# Design review of a minibinder against a YkgJ family cysteine cluster protein

The target was a YkgJ family cysteine cluster protein from Chroococcus sp. FPU101, or possibly one domain of it. Its site was largely helical and mixed acidic side chains with hydrophobic ones.

Target sequence: MMETWQCAKQCGACCHLDPQERPDLEDYLSHDELEQYLGMVGNDGWCVNFDQLTRQCQIYDSRPRFCCVKPDTFEQMYQISPSEFNEFAIDCCRQQITGVYGENSPEMKRYNQVIKTTR

Starting minibinder, 67 residues: PPSERVRRVFRRLRRGLEFLIRRNPGVDAEEIVASMAELLARQGDLTRREYEAVVELLLAYARELRR

Here is the predicted structure of the unmutated complex.
């Protein structure tokens, strides 16, 4: 069964921004982007734009570049070609979900179901 | 010794290289590094010396991952 990257609604893993869990941010972000990123980090490590009750990003449609999972963004950041994007993006999301919620979390199980239902 | 800029670029690319090496066991490590290096060269951010240093670091690491 082919897996296709998708954002699992109400997951929230990418909105856990805690810099202590992401020690190499400056390798990926410009100075201005790093400043923007750090301004979004709430006191508990979660993005201030993430509604923890609904588990939704309040600015989803206007997210900064570093919050977007897109082929051109990943090519620039990681030097991963568009042909490798799908599998790489899935790998990144699984790693983030593992770090935030755990390998056997309900969030991981839901993510794995979401990416399999789109062909 | 490689410059800090070269080391930062290498660190940024390490995760992609690890992924590609793991997912492509039948492809030579040198071929994988060459594909990443081509994309890096198109960005045009590095001097020739910096580019060559990054490629050397990527090759060394890719061979280490394949041991």
């Amino acid at each position: 069964m082919m897996e296709t990257w998708q954002c699992a609604k109400q997951c929230g893993a990418c909105c856990h921004l805690d810099p202590q869990e992401r020690p190499d941010l400056e390798d990926y972000l410009s100075h201005d982007e790093l400043e923007q990123y750090l301004g979004m980090v709430g006191n508990d490590g979660w993005c201030v734009n993430f509604d923890q009750l609904t588990r939704q990003c309040q600015i989803y449609d206007s997210r900064p570049r570093f919050c977007c999972v897109k082929p051109d963004t990943f090519e620039q950041m990681y030097q991963i070609s568009p042909s490798e994007f799908n599998e790489f993006a899935i790998d990144c999301c699984r790693q983030q979900i593992t770090g935030v919620y755990g390998e056997n979390s309900p969030e991981m199980k839901r993510y794995n179901q979401v990416i399999k239902t789109t062909r | 010794p490689p410059s800090e800029r070269v080391r930062r670029v290498f660190r940024r690319l390490r995760r992609g290289l690890e992924f590609l090496i793991r997912r492509n066991p039948g492809v030579d490590a040198e071929e994988i590094v060459a594909s990443m290096a081509e994309l890096l060269a198109r960005q045009g951010d590095l001097t020739r010396r910096e580019y060559e240093a990054v490629v050397e670091l990527l090759l060394a690491y890719a061979r280490e991952l394949r041991r």

All structures were computational predictions, and outcomes were judged from their interfaces rather than measured. Every mutation was made in the binder.

1. The first variant carried Arg12Gln and Leu40Gln. Arg12 had rested against target Asp27, Tyr28 and Met77 and hydrogen-bonded to the Gln76 and Met77 backbone, while Leu40 had grazed target Gln79. Predicted affinity fell below that of the starting design. The variant could not be placed reliably, so contacts offered no explanation.

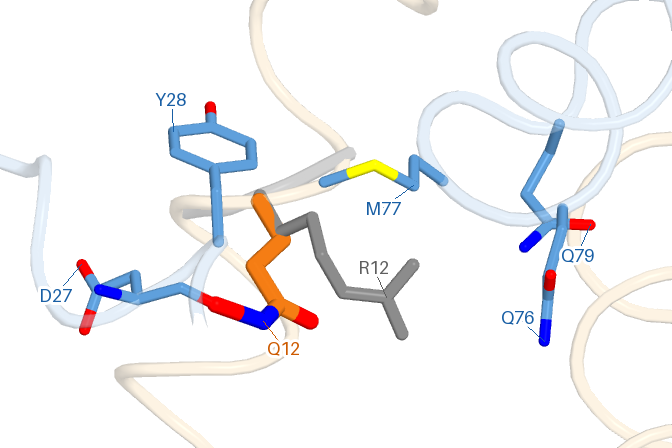
Arg12Gln near target Asp27, Tyr28 and Met77, with the old side chain gray, the new one orange and target residues blue. Here and below, any dashes link polar atoms that lie close in one sampled model; some don't hold up in repeat predictions, and the text doesn't count them.

2. Arg12Phe, Gly16Ala and Phe19Leu altered the first helix, where Arg12 had bonded to the target backbone, Gly16 had skirted target Tyr78, Ile80 and Phe88, and Phe19 had lain against target Glu87, Phe88 and Asp91. Together they greatly weakened modelled binding. No dependable pose emerged, though losing polar bonding at 12 or aromatic surface at 19 was a plausible cause.

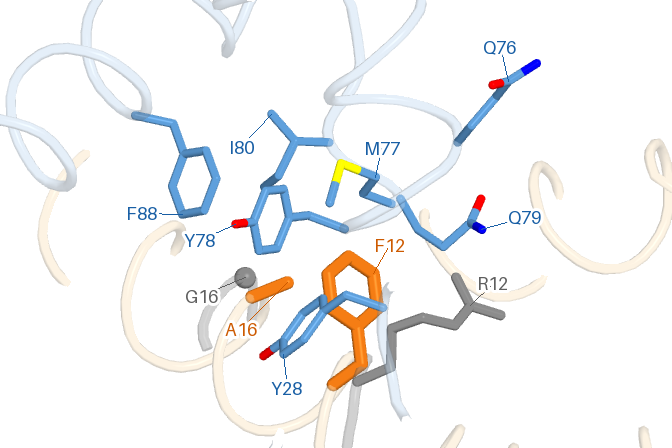
Arg12Phe and Gly16Ala laid onto the earlier design's pose, near target Tyr28, Met77, Ile80 and Phe88.

3. Leu13Ala, Gly16Ala and Glu56Asp came next. Leu13 had contacted target Tyr78 and Gln79, Gly16 had made only glancing contact, and Glu56 had no steady partner. This variant was predicted to outperform the starting design and became the running best. Ala13 kept target Gln79, Ala16 met Ile80, and binder Arg8 reached target Asp27 and the Leu29 backbone. Binder Arg12 moved its backbone bonding to target Asp27. The two alanines may have let the helix seat better.

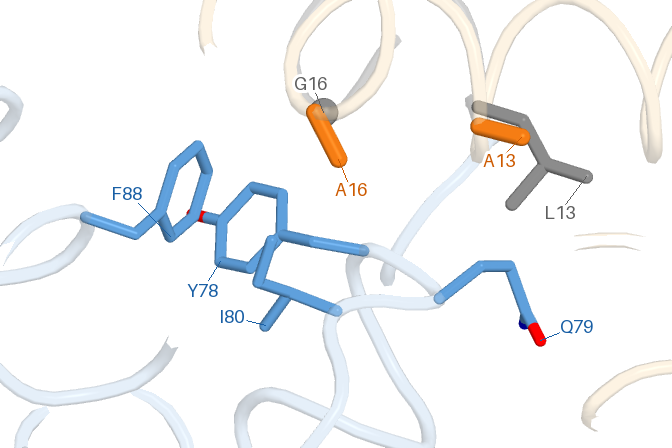
Gly16Ala and Leu13Ala beside target Tyr78, Gln79, Ile80 and Phe88.

4. Arg14Leu, Leu20Asp and Gln43Thr replaced an unengaged arginine, a leucine against target Ile80 and Glu84, and a glutamine hydrogen-bonded to target Gln79. Introducing them lowered computed affinity. Asp20 sat near the likewise negative target Glu84, and neither Leu14 nor Thr43 held a contact. Charge repulsion and the lost bond probably both contributed.

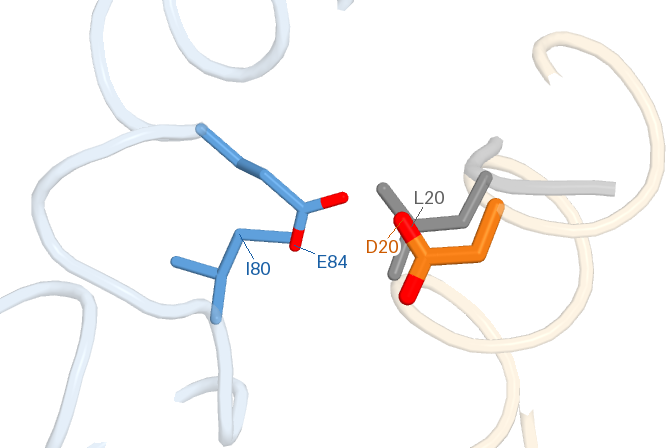
Leu20Asp beside target Ile80 and Glu84.

5. Arg12Phe, Arg15Lys, Phe19Leu and Leu20Ala were combined. On the target, Arg12 had engaged Asp27, Tyr28 and Met77; Arg15 had engaged Phe88, Cys92 and Gln95; and Phe19 and Leu20 had covered the patch around Phe88 and Ile80. With these mutations, predicted affinity fell sharply. The binder's placement was uncertain, perhaps because so much of its contact face changed at once.

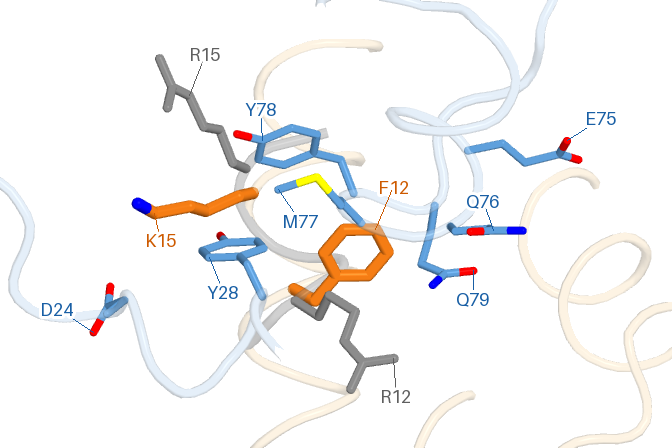
Arg12Phe and Arg15Lys laid onto the earlier design's pose, near target Asp24, Tyr28, Met77 and Tyr78.

6. Arg11Lys and Leu20Ile changed the salt-bridge partner of target Asp27 and the residue against target Ile80 and Glu84. The pair weakened modelled binding. Ile20 kept both contacts, but Lys11 only brushed target Asp27 and Tyr28. The missing salt bridge was the likelier cause, suggesting that lysine's charge could not replace arginine's reach and bonding geometry.

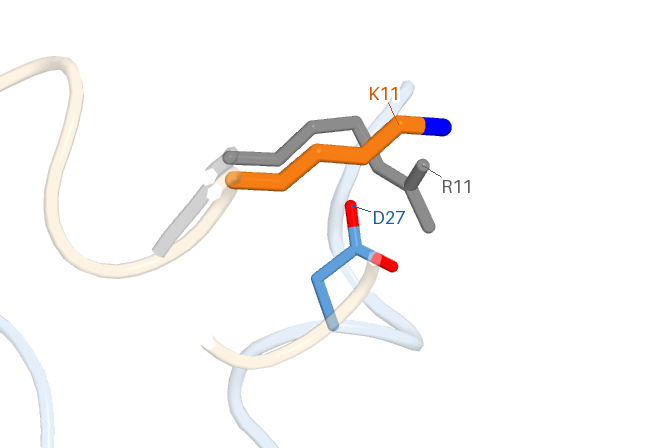
Arg11Lys beside target Asp27.

7. This variant carried Arg11Ser, Ala13Leu, Met36Phe and Leu40Tyr. Arg11 had paired with target Asp27, and the other three had bordered target Gln79, Met36 only loosely. The running best remained by far the better predicted binder. Ser11 hydrogen-bonded to target Asp27 and Tyr28, and binder Arg7 and Arg14 gained salt bridges, but binder Leu20 and Leu39 lost target Ile80. Added bulk around Gln79 may have displaced them.

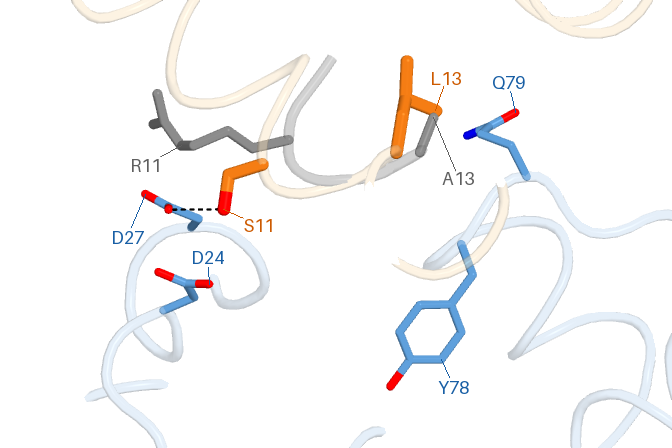
Arg11Ser and Ala13Leu with target Asp24, Asp27, Tyr78 and Gln79.

8. Ala16Phe and Leu39Ile changed two neighbours of target Ile80, with Leu39 also touching target Ser81. Introducing them greatly lowered computed affinity. No trustworthy pose was found, but a phenyl ring might well have overfilled the space that alanine had occupied.

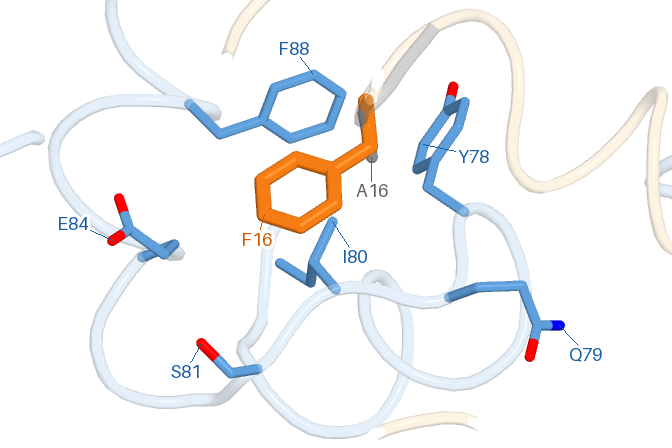
Ala16Phe among target Tyr78, Ile80, Glu84 and Phe88.

9. Arg8Asn, Ala13Leu, Leu40Gln and Gln43His were made together. Arg8 had hydrogen-bonded to the backbone of target Glu26 and Leu29, and the others had contacted target Gln79. Predicted affinity dropped steeply. Asn8 had no steady contact, Gln40 only skimmed target Gln79, and His43 bonded to target Glu75 instead. Leu13 still touched Gln79. Asparagine was probably too short to reach the target backbone, although its share of the loss was not isolated.

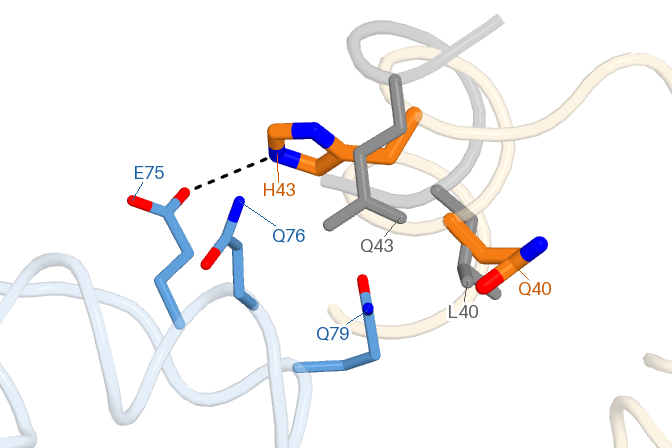
Gln43His and Leu40Gln near target Glu75, Gln76 and Gln79.

10. Phe19Tyr and Leu39Tyr replaced residues that had lain against target Glu87, Phe88 and Asp91, and against target Ile80 and Ser81, respectively. They weakened modelled binding substantially. The tyrosines hydrogen-bonded to target Glu87 and Glu75, but binder Arg15 and Gln43 lost their bonds to target Gln95 and Gln79. Accommodating larger side chains apparently cost more than the new bonds returned.

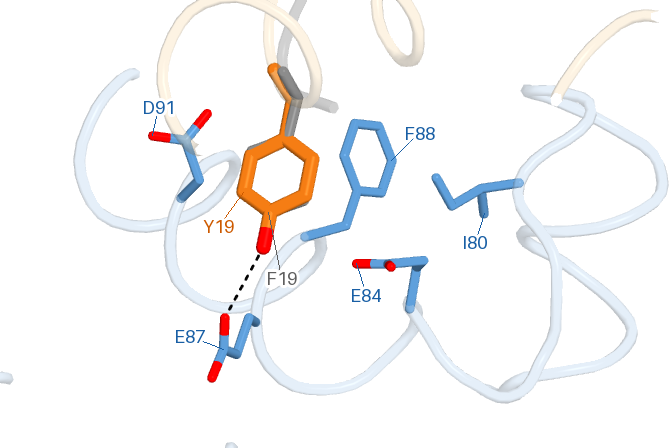
Phe19Tyr beside target Glu87, Phe88 and Asp91.

11. Arg12Gln was paired with Leu39Val. Arg12 had bonded to the target's Asp27 backbone and touched its Tyr28 and Met77, while Leu39 had met its Ile80 and Ser81. The variant outperformed the running best in prediction and replaced it. Gln12 kept target Asp27 and Tyr28 and added a hydrogen bond to Gln79. Val39 met target Glu75, Gln79 and Ser81, and binder Arg14 paired with target Asp24. Bonding to both stretches of the site through Gln12 may have helped. Its different result in variant 1 could have reflected Leu40Gln or the earlier background.

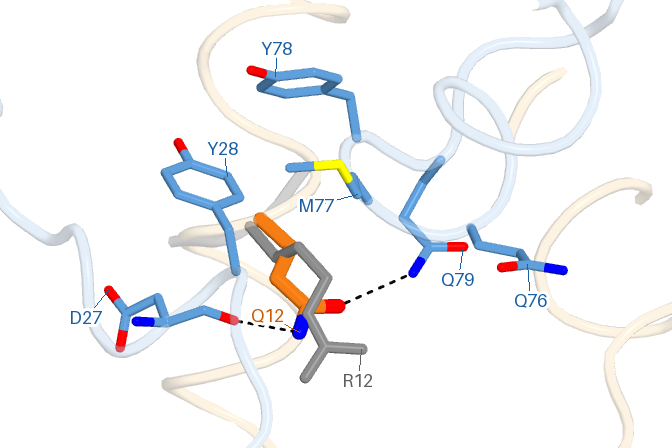
Arg12Gln among target Asp27, Tyr28, Met77 and Gln79.

12. Arg8Asn and Met36Glu followed. Arg8 had bonded to the backbone of target Glu26, Asp27 and Leu29, and Met36 had grazed target Gln79. Introducing the pair lowered computed affinity by a wide margin. Asn8 scarcely reached target Asp27, Glu36 brushed target Gln79 and Ile80, and binder Ala16 lost target Phe88. The lost backbone bonds were again implicated, though an added acid near this acidic site could also have hurt.

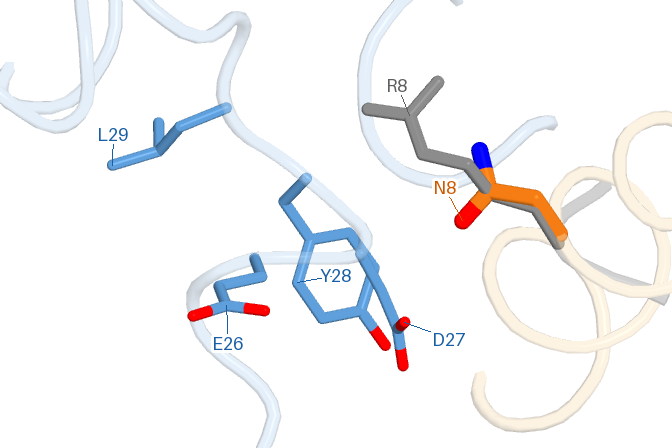
Arg8Asn beside target Glu26, Asp27, Tyr28 and Leu29.

13. This variant combined Val9Ile, Val27Arg, Leu40Ala and Leu58Met. Leu40 had rested on target Gln79, Val9 had grazed it, and the other two had no steady partners. Predicted affinity rose, and all four mutations were carried forward. Arg27, in a binder loop, formed a salt bridge with target Glu84, and binder Gln43 settled against target Glu75. Ile9 and Ala40 only skimmed target Gln79. The new charge pair was a plausible source of the gain but was not tested alone.

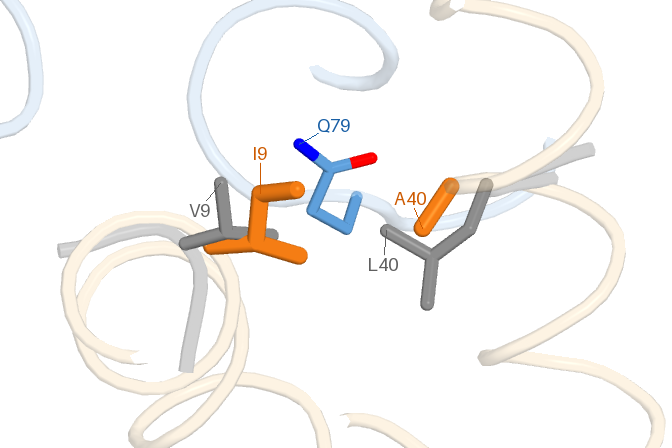
Leu40Ala and Val9Ile near target Gln79.

14. Glu18Arg, Ser35Ala and Arg66Leu changed residues without lasting target contacts. They left modelled binding about as it was, and were not kept. None of the replacements engaged the target either, which probably explained the result.

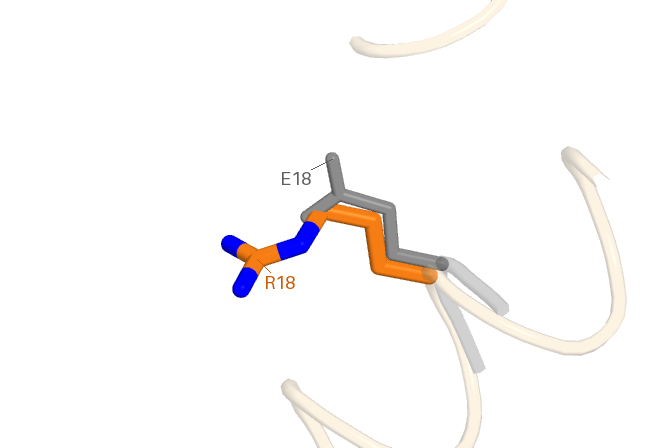
Glu18Arg, with no target residue close enough to draw.

15. Phe19Arg and Arg42Leu replaced the ring against target Glu87, Phe88 and Asp91 and the salt-bridge partner of target Glu75. The running best was predicted to be much the better binder. Arg19 touched target Phe88 and bonded to Asp91 and Gln95, but Leu42 found no partner and binder Arg15 lost target Phe88. Binder Arg23 paired with target Asp91 while approaching the like-charged target Arg94. The new polar contacts seemingly could not offset losing both the ring and the Glu75 bridge.

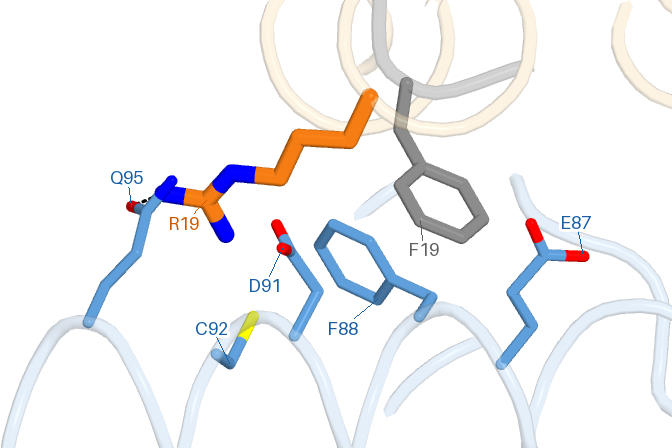
Phe19Arg among target Glu87, Phe88, Asp91 and Gln95.

16. Gln12Arg, Pro25Ala and Ala40Leu were combined. Gln12 had linked target Asp27, Tyr28 and Gln79, Pro25 had no steady partner, and Ala40 had grazed target Gln79. Introducing them lowered computed affinity. Leu40 regained its contact with Gln79, while Arg12 touched target Asp27 and Tyr28 without glutamine's hydrogen bonds. Their loss probably outweighed the added packing.

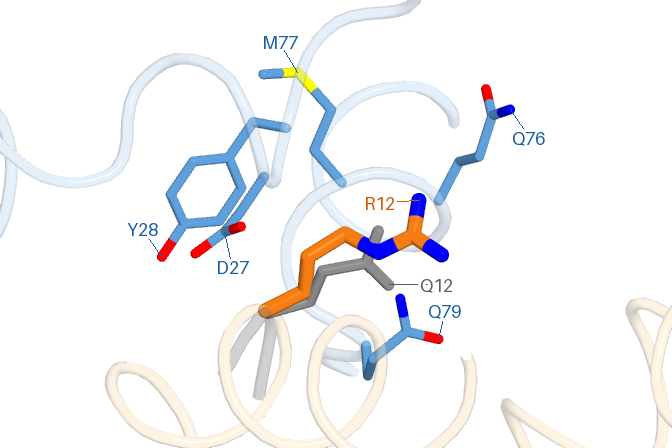
Gln12Arg near target Asp27, Tyr28 and Gln79.

Variant 13 was the best design overall, with a confidently modelled interface and far better predicted binding than the start. It carried Val9Ile, Arg12Gln, Leu13Ala, Gly16Ala, Val27Arg, Leu39Val, Leu40Ala, Glu56Asp and Leu58Met.

Final sequence: PPSERVRRIFRQARRALEFLIRRNPGRDAEEIVASMAEVAARQGDLTRREYEAVVDLMLAYARELRR

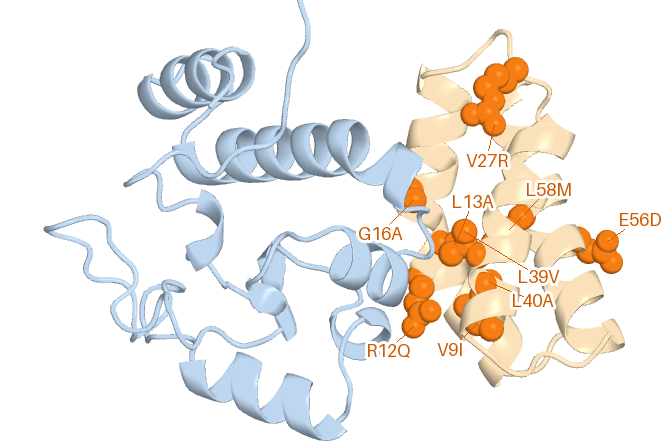
The final complex, with the target pale blue, the binder pale orange and side chains that differ from the start as orange spheres.

The predictions favored a binder with a compact centre and arginines along the acidic rim, although every preference was inferred from grouped mutations. On the first helix, Arg8 bonded to the target backbone around Asp27, and Arg11, Arg14 and Arg23 paired with target Asp27, Asp24 and Glu87. Binder Arg27 and Arg42 did the same with target Glu84 and Glu75. Glutamines at binder positions 12 and 43 hydrogen-bonded to target Gln79, with small residues at 13, 16 and 39 fitting against target Gln79 to Ser81. Binder Phe19 and Arg15 covered target Phe88, and Leu20 lay against target Glu84.

The predictions disfavored variants that shortened binder Arg8 or Arg11, replaced Phe19, or put an acid at 20 or 36. They also went against variants with glutamine at 40 or added bulk around target Gln79 and Ile80, even when the bulkier residues came with new hydrogen bonds.